Tuning a helical minibinder against a protein tyrosine phosphatase

The starting design was an 84-residue minibinder that laid two helices across one face of a protein tyrosine phosphatase. Every structure and outcome described here was predicted by computer, and none was tested in the lab.

Target sequence: MRFASALVLCRANLCRSPLGAALLQRRLPAMEIQSAGLSAVREGEAAPAEVQALAREAGLELSAHRARVATPEMIANHDLVLVMSASQRQAVSELAPFATGKTLLFAHWLDGIDIPDPYRKSLDAHRQVFVMLSDAADAWHRRLAP

Starting binder: MTKKKKRKEVIEFLEEMLEAFQESFKKMPDYIEREGKKFKGLSPEEREKKMKRAKRLYKEAVETYKKQESILLEDLKELRKELQ

Predicted complex (target, then binder):
């Protein structure tokens, strides 16, 4: 297996990274895929109701998810680090410089676009982010599956 | 996407990853120095504790990169054979 694990990061670990990790994990069941956030502001919170509803529509269950902050140790313990934006990539390089070489955009295969933060935005914004995460996860699956 | 085109895309990706790993390995001393600057203003005892932890993490990262590099090089060898 090229990569045995991935850590999916976003700012708060409420919307993008728990969905992204679940979508990727379903496609790569042998890989250990986890999520965390680059900010501690929302640590311990459950995913918003909109996020849980969208996950459930796709057959995923996020009710047990609780936001947690990424540590250099977490980052060190994963083969890949997947982030939602160029600014988050930079934030990982500052937090854990040793991880720069294994930190990639979650949308790497979608021309490296940023996946926008849907927090406190419309359900339509959450749906658009969900589609982006799903497309990116499909693209990772096509490249990482044996 | 054709089987050959998919394989070429994966080869290019793994080559890019290997280059990024090797660059990160070369910069490890600079990363340790940067960590020391983050701890400016802490007591000597706290700074020593944090530097020791940082050095341990960086040693583990080097070992991980070397292991991952070996896996990717072997994978590339097999993928390149399949293109010929």

On the binder's first helix, F13, M17 and F21 covered a largely hydrophobic patch formed by target F3, G101, K102, L104, W109 and W140, while E9 made a salt bridge with target R143. Both helices gathered around target P97 and F98, where binder Y65 hydrogen-bonded to the F98 backbone. The second helix also paired R53 with target E73 and D75 with target R2. Each candidate was built from the best design so far, called the template, and residues belong to the binder unless marked as the target's.

The first candidate, R53->H with D75->Q, was a predicted loss for binding. H53 hydrogen-bonded to target E73, and Q75 lay against target M1 and R2 and bonded to the R2 backbone. Both positions had traded a salt bridge for a hydrogen bond, probably a poorer match for charged partners. Y58 and Y65 also came away from target F98.

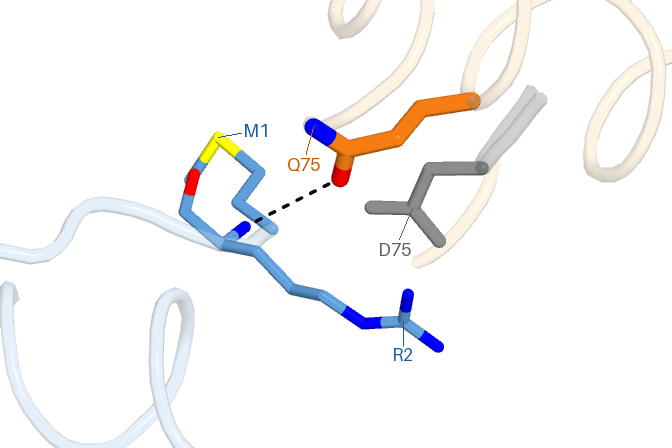
D75->Q beside target M1 and R2, with the old side chain in gray, the new one in orange and target residues in blue. Dashes in these pictures mark polar contacts in a single prediction; the description keeps to bonds found in a majority of the models.

Under F13->L, K38->H and L72->V, predicted binding was worse. L13 still reached target L104, W109 and W140 and added H108, but neither it nor V72 touched target F3. Position 38 had little contact to lose. The smaller side chains may have left the target's F3 ring less well buried.

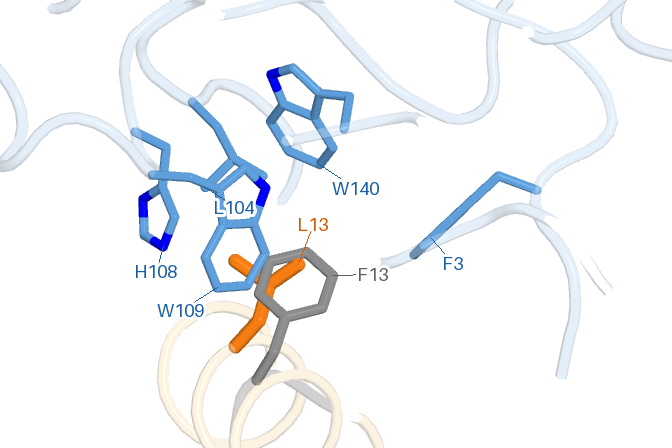
F13->L among target F3, L104, H108, W109 and W140.

Bearing R34->L and K66->E, the binder was predicted to bind more strongly. L34 gave up the arginine's contact with target P97, and position 66 stayed clear of the interface. Farther away, E9 gained a salt bridge with target R142, and M1 settled against the same arginine. A less positive binder might suit this arginine-bearing surface, but the local contacts did not explain the gain. Both changes went into the template.

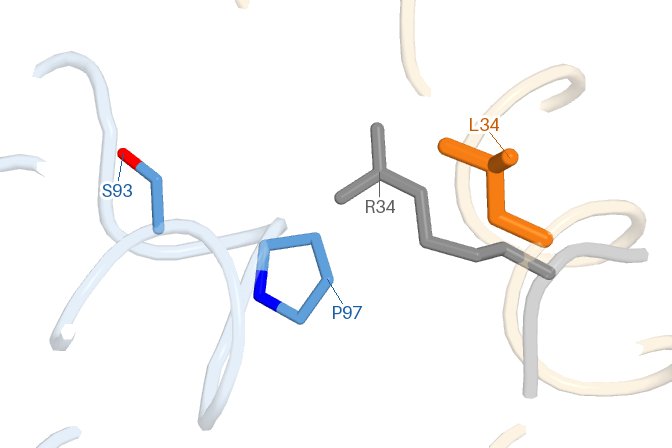
R34->L near target S93 and P97.

The combination of E60->D, Q68->L and I71->F was a large loss for modelled binding. Q68 had hydrogen-bonded to the backbone of target R2, whereas L68 rested against target D79. Neither D60 nor F71 made a lasting contact, and the bridge from E9 to target R142 disappeared. Aspartate favors helices less than glutamate does, which may have contributed.

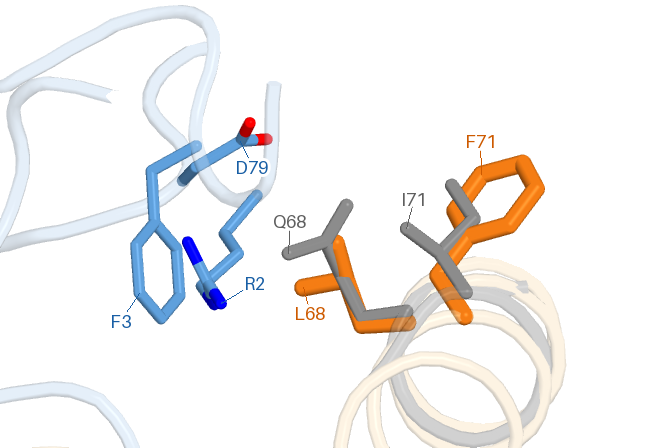
Q68->L and I71->F with target R2, F3 and D79.

With E16->K and L79->Y, computed binding was far worse. E16 had hydrogen-bonded to target H108, and K16 found no partner. Position 79 merely grazed the target before and after. Reversing a charge near the target's histidine and arginines seemed the likelier cause, and E9 again lost target R142.

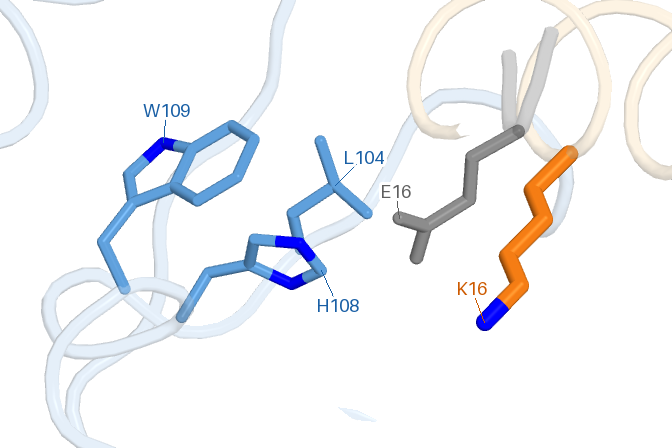
E16->K near target L104, H108 and W109.

Carrying E9->D, F21->V and Y65->Q, the binder was expected to bind much less strongly. D9 kept the salt bridge with target R143 but not R142. V21 touched target G101 without reaching K102, and Q65 bonded to the backbone of target F98 but no longer to G101. Removing two aromatic rings plausibly loosened the fit around this stretch of the target.

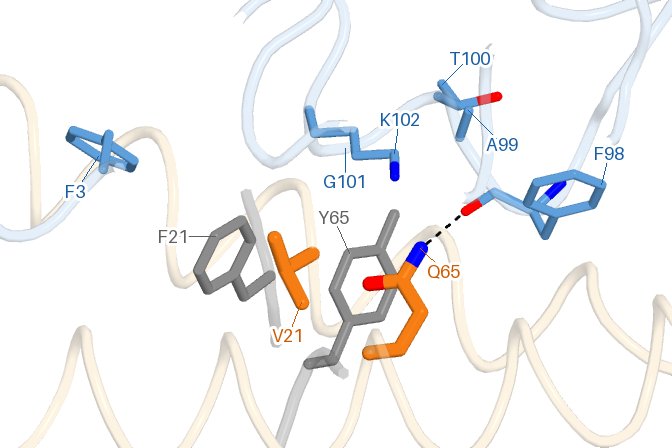
Y65->Q and F21->V beside target F3 and the stretch from F98 to K102.

The pair V10->Q and L14->F was a loss for predicted binding. V10 had sat against target R2 and R143, while Q10 only brushed the target's C-terminal residues. F14 kept the contact with target R2, but the binder shifted, and E16 took up a salt bridge with target R143. A longer polar side chain next to a bulkier ring may not have fitted the original seat.

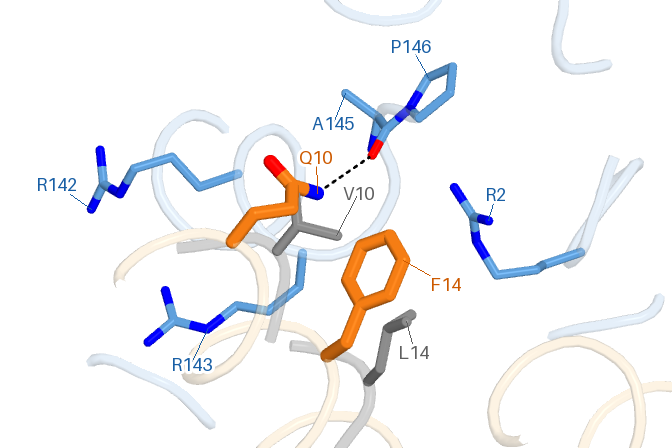
V10->Q and L14->F near target R2, R142, R143, A145 and P146, with the old binder laid onto the new pose.

Under K6->R, Y58->E and D75->E, modelled binding was far worse. R6 bonded to the backbone of target R142, but E58 lost the tyrosine's contacts with target P97 and F98, and E75 let go of target R2. A carboxylate is a poor substitute for a ring against proline and phenylalanine, so position 58 was a reasonable suspect alongside the broken salt bridge.

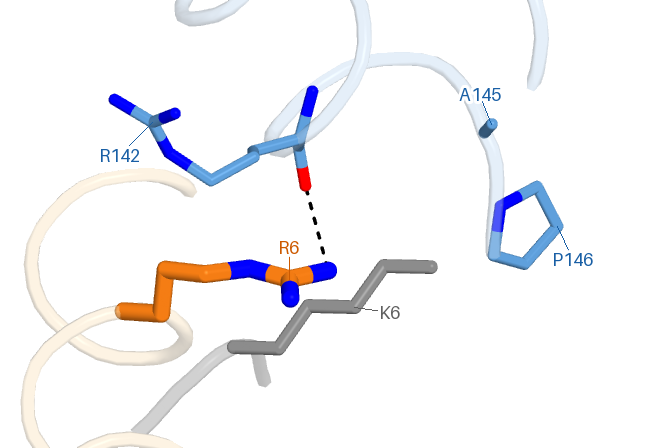
K6->R beside target R142, A145 and P146.

With E9->W, M17->L and L79->W in place, the binder was predicted to bind far more weakly. It could not be placed reliably, so there were no new contacts to read. In the template, E9 had paired with target R142 and R143, and M17 had lain against target F3 and L104. Losing the acid or swapping flexible methionine for branched leucine could each have hurt.

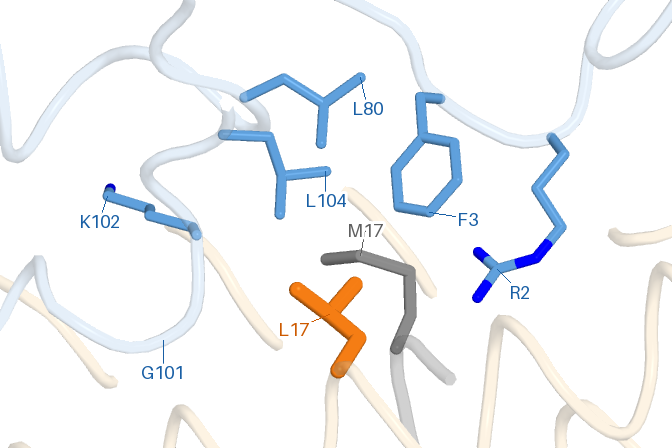
M17->L with target R2, F3, L80, G101, K102 and L104.

Together, Y58->K, L72->F and D75->E were a large predicted loss. This time E75 held the salt bridge with target R2, and F72 touched both target R2 and F3. K58, however, left target P97 and F98, and the binder moved on the surface. Candidates with either charge at position 58 had now fared badly, suggesting that the ring's packing mattered.

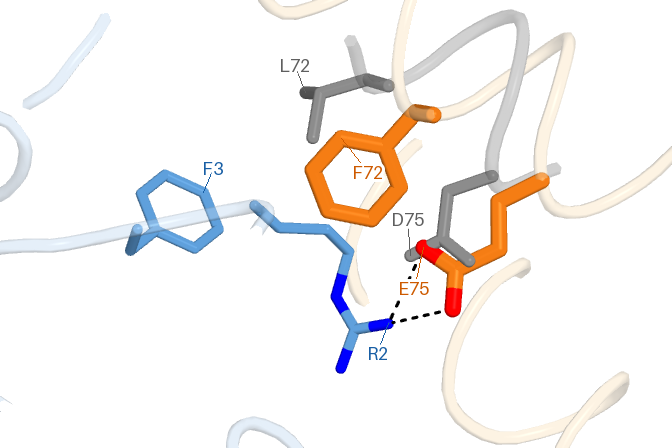
L72->F and D75->E against target R2 and F3.

Under K6->R and Y65->Q, computed binding fell sharply. R6 only skimmed target R142, Q65 lost the tyrosine's hydrogen bonds to the backbone of target F98 and G101, and the binder slid out of its earlier position. Glutamine can form hydrogen bonds too, but it probably lacked the reach and rigidity to stand in for tyrosine here.

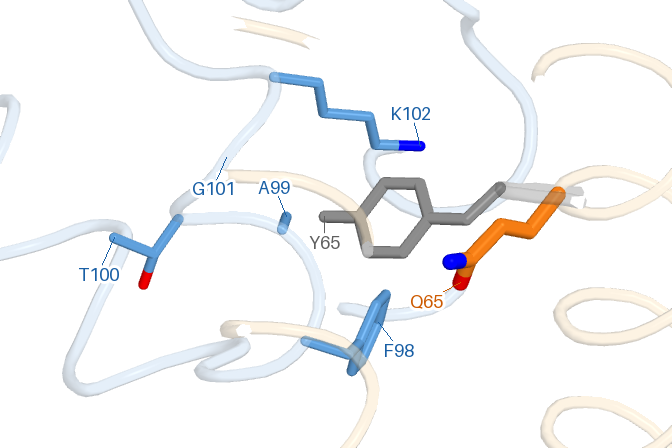
Y65->Q beside target F98, A99, T100, G101 and K102.

Bearing E9->D, F25->L and Y31->T, the binder was predicted to hold the target more strongly. D9 kept the salt bridges with target R142 and R143, L25 stayed off the interface, and T31 retained target P97 while giving up F98. Elsewhere, F21 reached target F3, R53 met target P72, and Y65 settled against target G101. Trimming bulk may have let the helices sit closer, though no single change could be credited. All three joined the template.

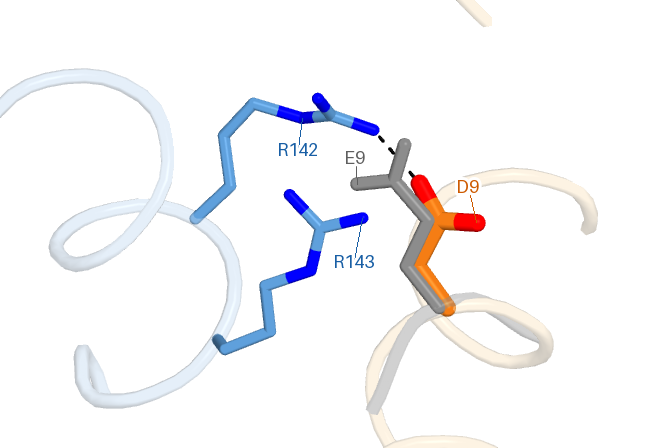
E9->D with target R142 and R143.

Y65->Q with I71->F was a large loss for computed binding. No dependable bound arrangement emerged. I71 had made no lasting target contact, whereas Y65 had bonded to the backbone of target F98 and G101, so the missing tyrosine was again the more plausible explanation.

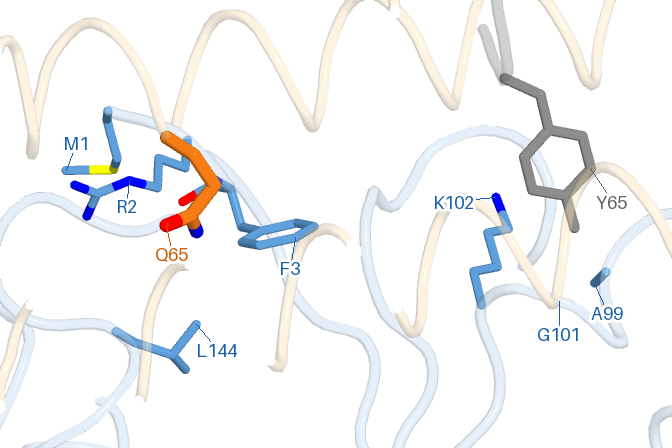
Y65->Q near target F3, A99, G101 and K102, with the candidate laid onto the template's pose.

After D9->N and L79->T, predicted binding was far worse. This candidate's placement was also too uncertain to interpret. Asparagine is about the size of aspartate but cannot form its salt bridges with target R142 and R143, and L79 had only grazed target R2. That pointed to the charge at position 9, although threonine might also have weakened the second helix.

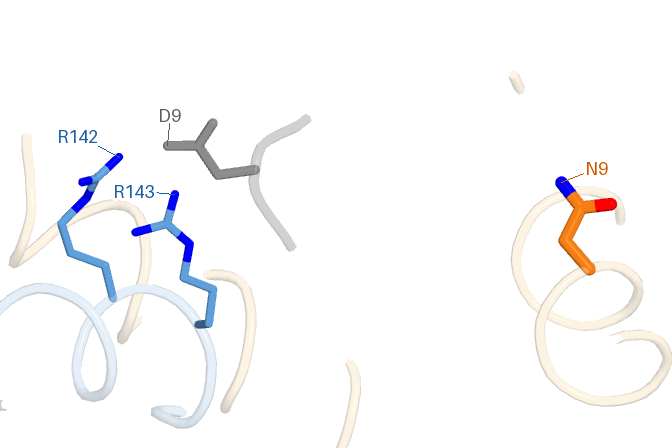
D9->N near target R142 and R143, with the candidate laid onto the template's pose.

Carrying K6->R and I71->F, the binder was expected to bind with about the same strength. Neither old side chain had a regular partner in the template. R6 now bonded to the backbone of target R142 and A145, and F71 leaned on target R2. These additions at the rim apparently contributed little, and the template stayed as it was.

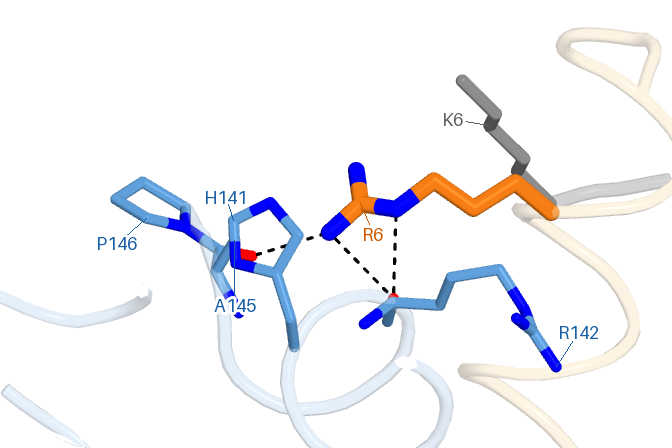
K6->R beside target H141, R142, A145 and P146.

The set S24->L, E35->V and L57->K was a large modelled loss. L24 touched target F98 in place of the serine's hydrogen bond to the target G101 backbone. V35 lost target P97, K57 lost target E73 and F98, and the binder shifted. Crowding a small polar site while putting a charge into a packing position probably spoiled the fit around target F98.

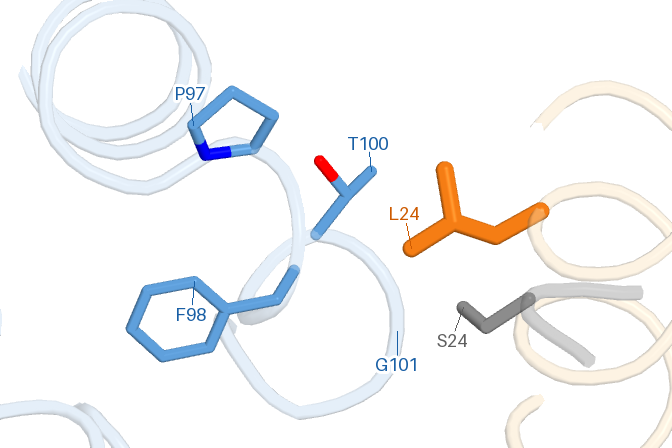
S24->L with target P97, F98, T100 and G101.

Under Q68->L and I71->F, predicted binding was essentially unaffected. L68 kept the contact with target D79 and added F3, and F71 met target R2, while E16 and K38 lost their hydrogen bonds to the target. The changes were not kept. The same pair had done far worse alongside E60->D, which cast suspicion on that aspartate, though the template had also changed in between.

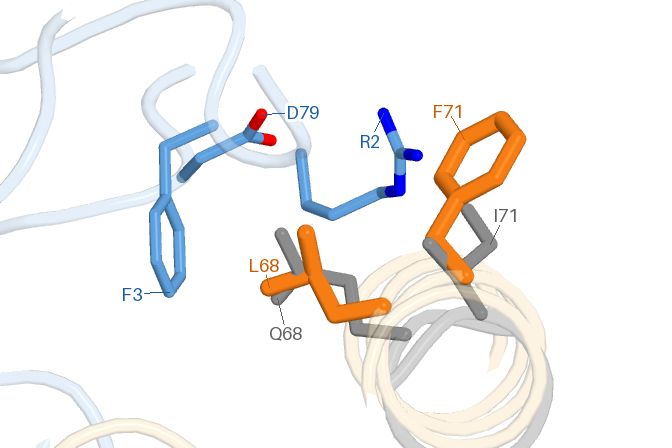
Q68->L and I71->F beside target R2, F3 and D79.

With Y65->F and D75->F, the binder was predicted to bind much less strongly. F65 had no hydroxyl to offer the backbone of target F98 and G101, and it lost steady contact altogether. F75 still lay against target R2 but could not form a salt bridge. Hydrophobic bulk apparently could not replace these polar interactions, although their separate costs were not resolved.

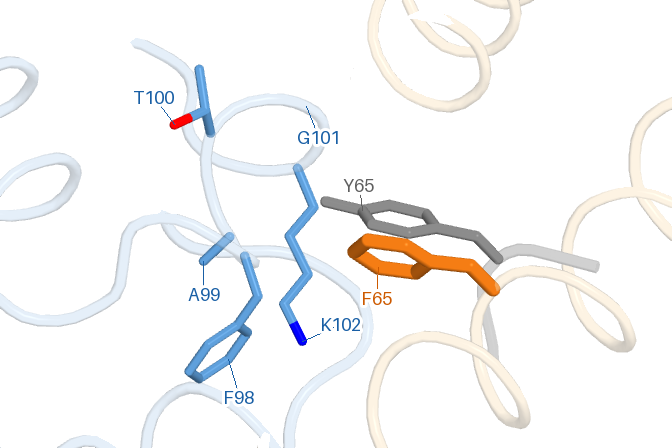
Y65->F beside target F98, A99, T100, G101 and K102.

The best design overall carried R34->L and K66->E together with E9->D, F25->L and Y31->T. Its predicted binding was far better than that of the starting design, and its interface was modelled with confidence.

Final binder: MTKKKKRKDVIEFLEEMLEAFQESLKKMPDTIELEGKKFKGLSPEEREKKMKRAKRLYKEAVETYEKQESILLEDLKELRKELQ

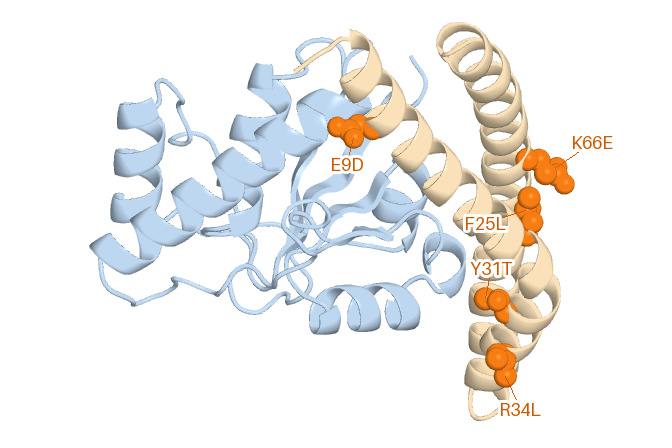
The whole final complex, with the target in pale blue, the binder in pale orange and side chains that differ from the start as orange spheres.

For this target, the predictions favored a hydrophobic center with matched charges around it. Binder F13, M17, F21 and L72 surrounded target F3, with F13 also reaching target W109 and W140, while M28, L57, Y58 and A61 enclosed target F98. Between those patches, a small serine at 24 and a tyrosine at 65 hydrogen-bonded to the target's backbone, and every candidate that replaced Y65 did far worse. Around the edge, the favored designs had an acid at 9, either aspartate or glutamate, for target R142 and R143, along with E16 for target H108, R53 for target E73 and D75 for target R2.

Because the changes came in groups, the lesson for any one position remains an inference. The predictions argued against neutralizing or reversing those edge charges, putting charges at 57 or 58, shrinking the side chains around target F3, or enlarging 10 and 24. Extra rim contacts from 6, 68 and 71 brought no clear predicted benefit. What the predictions favored was keeping the central rings, the backbone hydrogen bonds and the salt bridges, while adjusting bulk and charge at outlying positions such as 25, 31, 34 and 66.